Side-chain changes in a minibinder against RelA

The target is the bifunctional (p)ppGpp synthase/hydrolase RelA.

Target sequence: MKNLIRAIAFAAKKHRNQRRKDHEASPYINHPIALADLLANEASVEDERVLMAAVLHDTVEDTETTGQELAREFGKEVADIVLEVTDDKSLGKAERKRLQIEHAPHISRRAKLVKLADKICNLRDVAASPPAGWDLARRQGYFDWAKAVVDGLRGVHPGLEHIFDEAYKSRPTTD

Starting sequence of the 63-residue binder: NNRDEEIDALLEKMVKEFVGNGKSLEDFLEALDKIADKFTFKQFLRALIRFLRLREEKRRRNR

Predicted complex (target, then binder):
């Protein structure tokens, strides 16, 4: 418990000046906490390493945090999970999206759980509060890309896979 | 059971008090850390989500 609380406090500090892309520009920390809540309360995933990695999952990608800092603060197992789900920001957006699809079958079981939770929460967010300027085609494309990534994660956790399938039903068709 | 219900009531009371007094996420996490042996991951994360949601609702009302 205290390790998860410490991980949340660390992530909140690292993301303190970051906002979600939703209409309300909510604090970014709401997203990593939503992943951990989904994993624990909806999917009954109680592996502390997975919950901590979910909370920390964007710290290396979006902040000055390094994998070495995470390993020092939270241990190598947690740091390795976070690194498995961290995009290479030196690459263009289209290439990063393609690589998420390519790598999905090959990442660790624990990293698959974090990535699956991330896609579920993002679909829920896009459906409930689309980013500013996203037209129908862009929202549909995001759902299609998320499904392609999740198809590579299949077999890891039937409960999370079902939750994703339910979230995917909110894919917009017209409007 | 009665023990789980008592913990859930305590956490709900803490959520409402901290939101009502304008306390930060850091303040709420520090308070929960002092009683971390009393609750599960599920109880903790539910309380944390409720804290975040109620704080956002208060922000919207005051806007």
């Amino acid at each position: 418990m205290k390790n998860l609380i410490r991980a949340i406090a660390f992530a909140a500090k690292k993301h303190r000046n970051q906002r979600r892309k939703d209409h309300e520009a909510s604090p970014y920390i709401n997203h990593p906490i939503a992943l951990a809540d989904l994993l624990a309360n909806e999917a009954s995933v109680e592996d502390e390493r997975v919950l901590m990695a979910a909370v920390l999952h964007d710290t290396v990608e979006d902040t000055e945090t390094t994998g070495q800092e995470l390993a020092r603060e939270f241990g190598k197992e947690v740091a390795d999970i976070v690194l498995e789900v961290t995009d290479d920001k030196s690459l263009g957006k289209a290439e990063r999206k393609r690589l998420q699809i390519e790598h999905a079958p090959h990442i660790s079981r624990r990293a698959k759980l974090v990535k699956l939770a991330d896609k579920i929460c993002n679909l829920r967010d896009v459906a409930a509060s689309p980013p500013a300027g996203w037209d129908l085609a862009r929202r549909q494309g995001y759902f299609d890309w998320a499904k392609a990534v999740v198809d590579g994660l299949r077999g890891v956790h039937p409960g999370l896979e079902h939750i994703f399938d339910e979230a995917y039903k909110s894919r917009p068709t017209t409007d | 059971n009665n023990r789980d219900e008592e913990i859930d009531a305590l956490l709900e009371k803490m959520v409402k008090e901290f939101v009502g007094n304008g306390k930060s996420l850091e303040d709420f996490l520090e308070a929960l850390d002092k009683i971390a042996d009393k609750f599960t991951f599920k109880q903790f994360l539910r309380a944390l989500i409720r804290f975040l949601r109620l704080r956002e609702e208060k922000r919207r009302r005051n806007r």

All structures and binding effects described here are computed estimates that experiments would have to confirm.

If D33E and L45H are made in the starting design, binding is likely to be poorer. The longer E33 still touches target K2 but lacks the salt bridge and backbone hydrogen bond of D33, while the more polar H45 keeps target D37 and loses A36. Binder K42 and R46 also lose hydrogen bonds to target N41. The starting design remains the current lead.

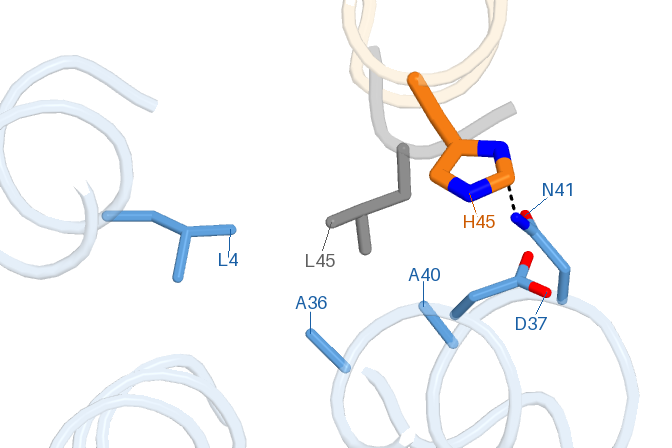
Binder change L45H near target A36, D37 and N41, with the old side chain gray, the new one orange and target residues blue. These views use one predicted model apiece and draw its polar contacts as dashes; the text counts only contacts that most of the models share.

Computed against the current lead, K42M with L52F is strongly negative for binding. The variant cannot be placed reliably on the target, so only the old contacts offer clues. In the binder's third helix, K42 hydrogen-bonds to target N41 and S44, and L52 rests on target I33. Methionine lacks lysine's polar tip and phenylalanine adds bulk, so either could be responsible.

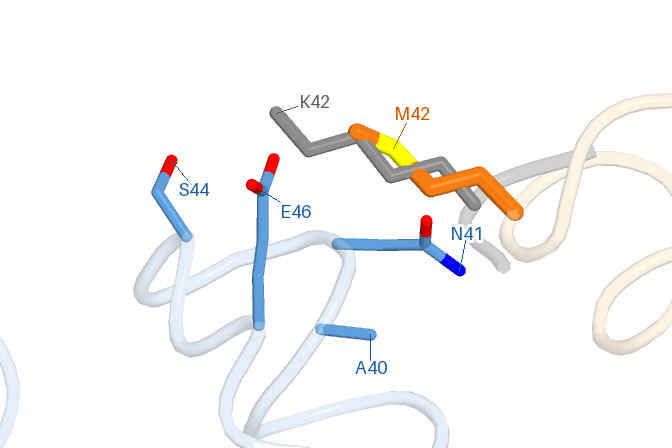
Binder change K42M near target A40, N41, S44 and E46.

When K42R and L48G are introduced, predicted binding is greatly weakened, and the binder's position is again uncertain. Arginine preserves the charge at 42 but alters its shape. Glycine removes the side chain that lies against target I8 and I33, and may also loosen the third helix.

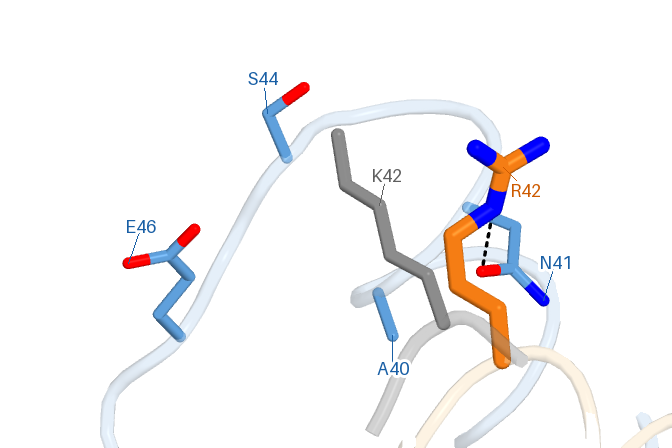
Binder change K42R near target A40, N41, S44 and E46.

The binder bearing F41Y and L45F is predicted to hold the target better than the current lead. Y41 retains target M1, L4 and L51 and trades E48 for E46. F45 keeps target A36 and D37 and also reaches L4 and A40, suggesting that the ring covers this largely nonpolar patch more fully than leucine. The credit cannot be divided, and both changes pass into the current lead.

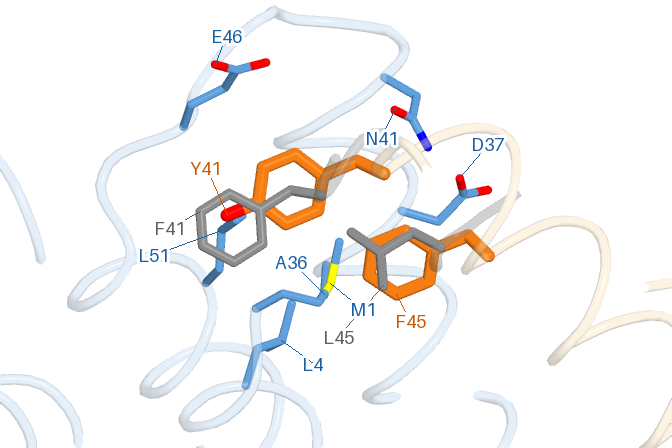
Binder changes F41Y and L45F near target M1, L4, A36, D37, E46 and L51.

Given F45W and L52M, the variant is expected to fall short of the current lead. W45 adds target N41 to the contacts of F45, and M52 touches target N30 as well as I33. Elsewhere the picture is mixed: binder F39 gains target I5, for example, while binder Y41 loses target L51. The larger ring may shift the fit, but the contacts do not clearly explain the decline.

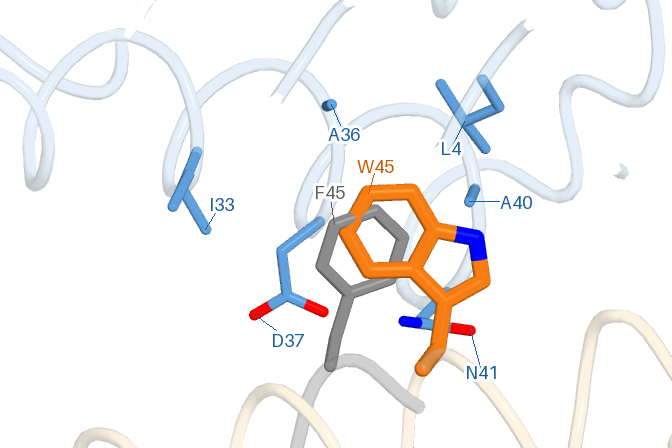
Binder change F45W near target L4, A36, D37, A40 and N41.

If L32I is made, binding is likely to be comparable. Both side chains, in the binder's second helix, only graze target I5, so exchanging these similar nonpolar residues probably matters little. The current lead keeps L32.

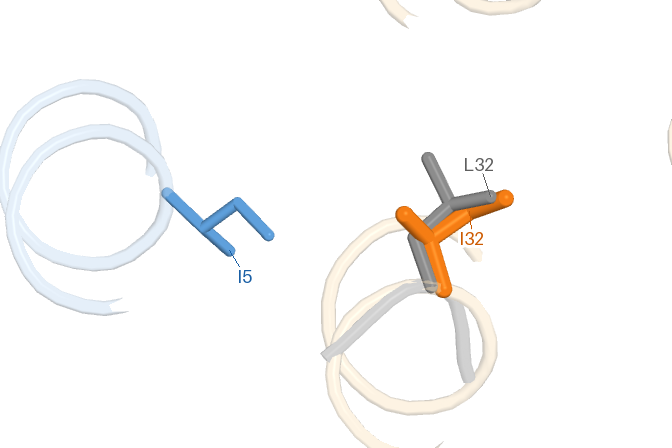
Binder change L32I beside target I5.

Compared with the current lead, L29V with F45M has a strongly negative computed effect on binding. No dependable arrangement of the complex emerges. Binder L29, in the second helix, normally sits against target I5, I8 and A9. Valine is shorter and methionine lacks the broad ring of F45, so two nonpolar patches may be left poorly covered.

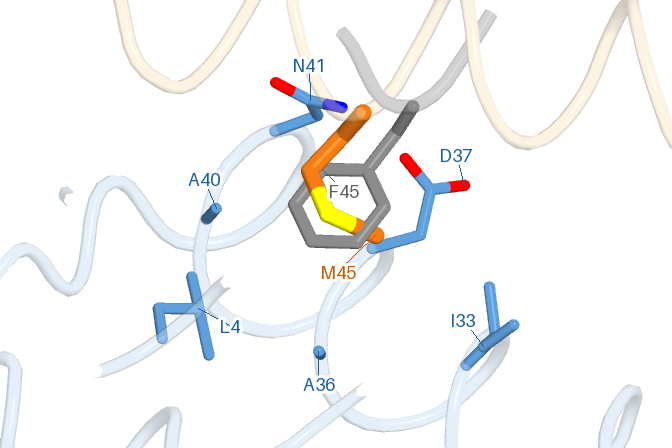
Binder change F45M near target L4, A36, D37 and A40.

When I49T and L52P are introduced, modelled binding is much weaker. Both I49 and L52 lie against target I33, and neither replacement does: T49 keeps only target D37, and P52 just brushes target N30. Lost nonpolar contact is a plausible cause, as is proline's tendency to disrupt a helix.

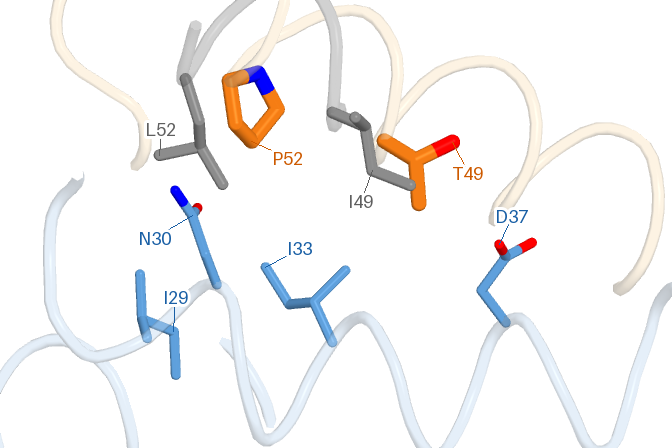
Binder changes I49T and L52P near target N30, I33 and D37.

The binder bearing L29E is expected to bind far worse than the current lead. The model finds no trustworthy placement, and here a single change is responsible. Target I5, I8 and A9 offer no side-chain partner for a carboxylate, which would presumably give up its water without compensation.

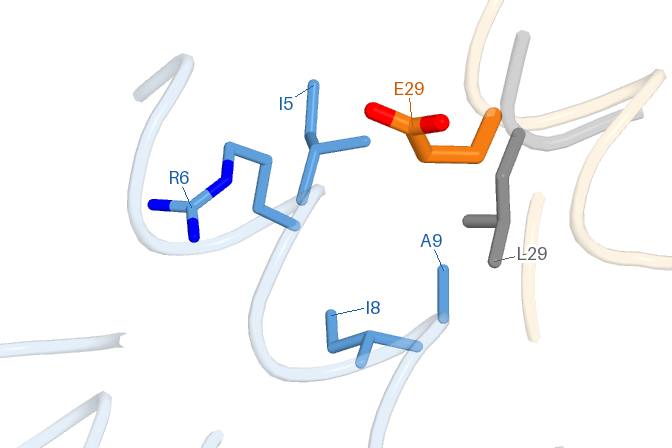
Binder change L29E near target I5, R6, I8 and A9.

Given L29N and F45Q, predicted binding falls far short of the current lead. The binding geometry is unresolved. Both changes put polar amides where nonpolar side chains met the target, consistent with a need for hydrophobic contact at one or both sites.

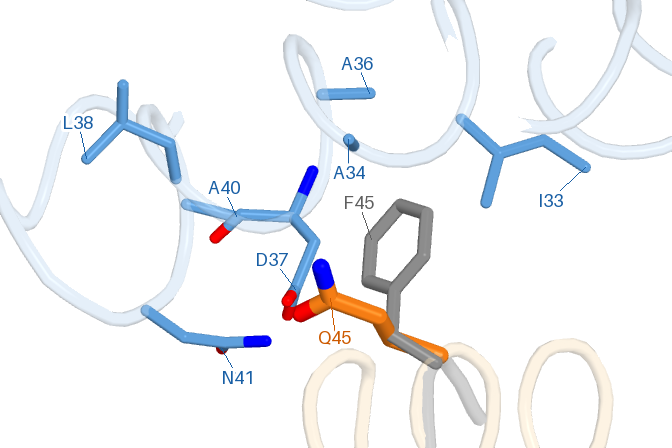
Binder change F45Q near target I33, A36, D37 and A40, with the variant laid onto the earlier design's pose.

If Y41K and L52Q are made, binding is likely to be better. K41 keeps target M1 and L51, presumably through its aliphatic stem, although it loses L4 and E46. Q52 exchanges contact with target I33 for a hydrogen bond to target N30, so an amide appears to suit this boundary between nonpolar and polar surface. The variant becomes the current lead, carrying F45 forward with K41 and Q52.

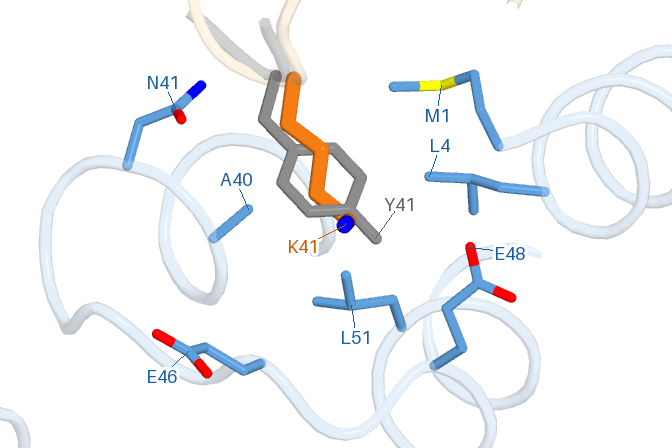
Binder change Y41K near target M1, L4, E46 and L51.

Set against this new lead, F45Y with R59P is computed to be strongly unfavorable for binding. Y45 keeps target A36 and D37 and gains A40, but loses L4 and I33, which F45 now touches. Its hydroxyl may be hard to accommodate. P59 removes a positive charge near target R19, but makes no lasting contact and may distort the end of the third helix.

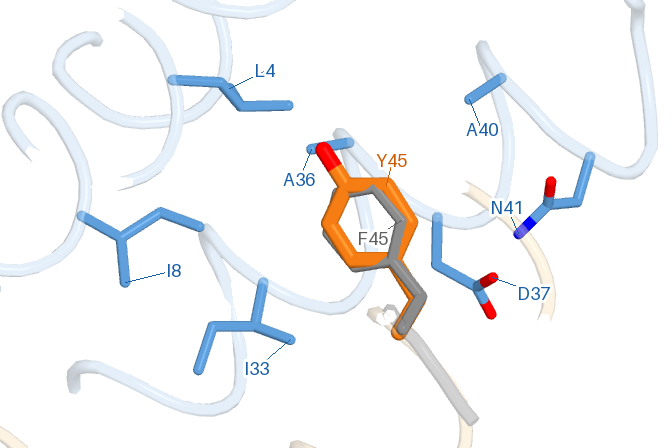
Binder change F45Y near target L4, I33, A36, D37 and A40.

When T40S and K41Y are introduced, predicted binding is essentially unchanged. In the loop before the third helix, serine and threonine alike only skim target M1. The restored Y41 adds target L4 and A40 to M1 and L51 without evident benefit. This hints that Q52 contributed more than K41 to the earlier gain, although T40S clouds the comparison. The current lead keeps T40 and K41.

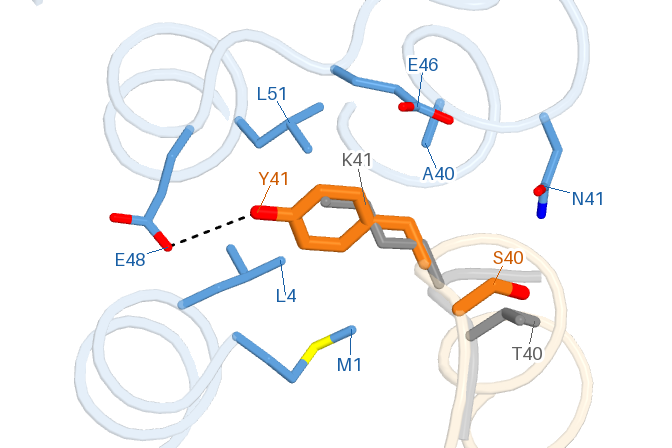
Binder changes K41Y and T40S near target M1, L4, A40 and L51.

The binder bearing F45R and R59V is predicted to bind much worse than the current lead. Its position on the target is poorly defined. Arginine might in principle pair with target D37, but it also brings charge to the nonpolar surface of target L4, I33 and A36. Any relief from removing the charge near target R19 is evidently insufficient.

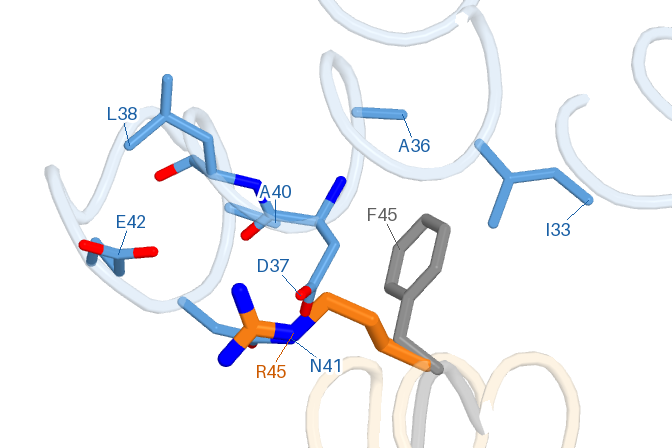
Binder change F45R near target I33, A36, D37 and A40, with the variant laid onto the earlier design's pose.

Given E26Q and F45E, the variant is expected to fall well below the current lead. No convincing complex is obtained. Binder E26 only grazes target A12 and K13, so suspicion falls mainly on E45, which would replace a nonpolar ring with a negative charge beside target D37.

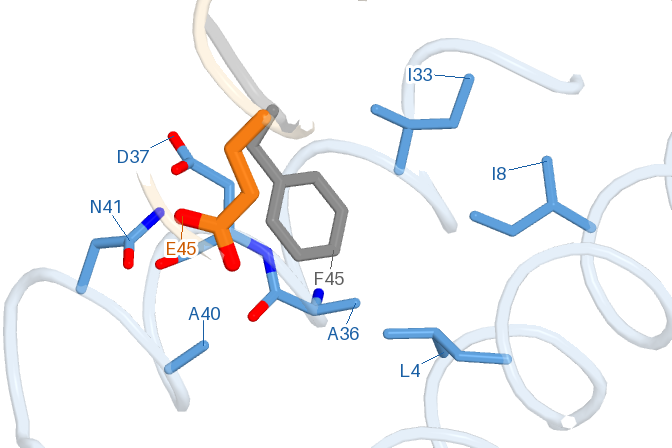
Binder change F45E near target L4, I33, A36 and D37, with the variant laid onto the earlier design's pose.

If F44L is made, binding is likely to be better. In the third helix, L44 keeps target M1 and I5 and exchanges I8 for L4. Binder F39 gains target I5, binder K41 hydrogen-bonds to the backbone of target E46, and binder K42 gains target A40, while binder F45 and L48 lose target I33. The smaller side chain may let its neighbors settle more favorably. This change alone accounts for the gain and joins the current lead.

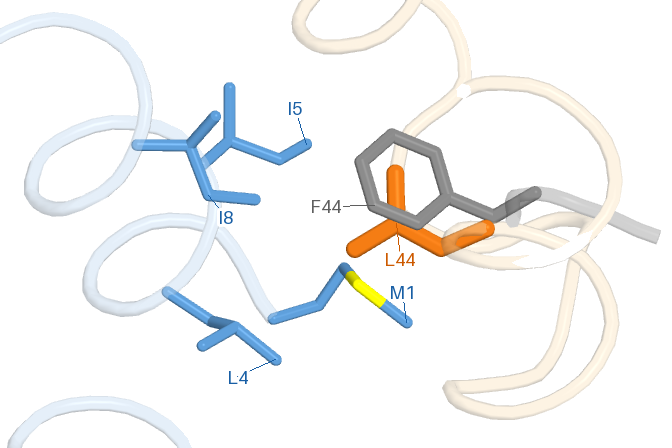
Binder change F44L near target M1, L4, I5 and I8.

This variant is the best design overall. It differs from the start by F41K, F44L, L45F and L52Q, has a confidently modelled interface and is predicted to bind far better.

Final sequence: NNRDEEIDALLEKMVKEFVGNGKSLEDFLEALDKIADKFTKKQLFRALIRFQRLREEKRRRNR

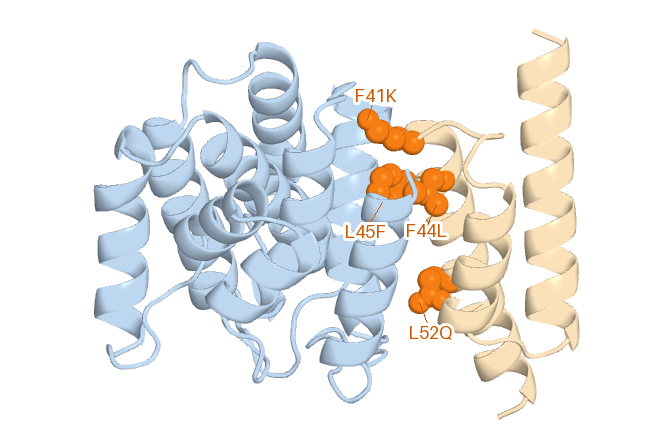
The final complex, with the target pale blue, the binder pale orange and side chains that differ from the start as orange spheres.

The predictions favor a binder with a closely fitted nonpolar center. Leucine at binder position 29 covers target I5, I8 and A9, and leucine is preferred to phenylalanine at 44, against target M1, L4 and I5. Phenylalanine at 45 spans target L4, I8, A36, D37, A40 and V55, and every variant replacing it is predicted to bind worse, though each carries a second change. Binder L48 and I49 complete this surface against target I8 and I33, respectively.

Around the center, the predictions favor polar side chains with definite partners: binder D33 with target K2, binder K42 with target N41 and S44, binder R46 with target N41, and binder Q52 with target N30. Position 41 appears to accept lysine or tyrosine against target M1 and L51, and positions 32 and 40 tolerate the conservative changes tried. Best avoided are charge at 29 and, on the evidence of paired changes, polar or larger side chains at 45, loss of K42, and glycine or proline in the third helix.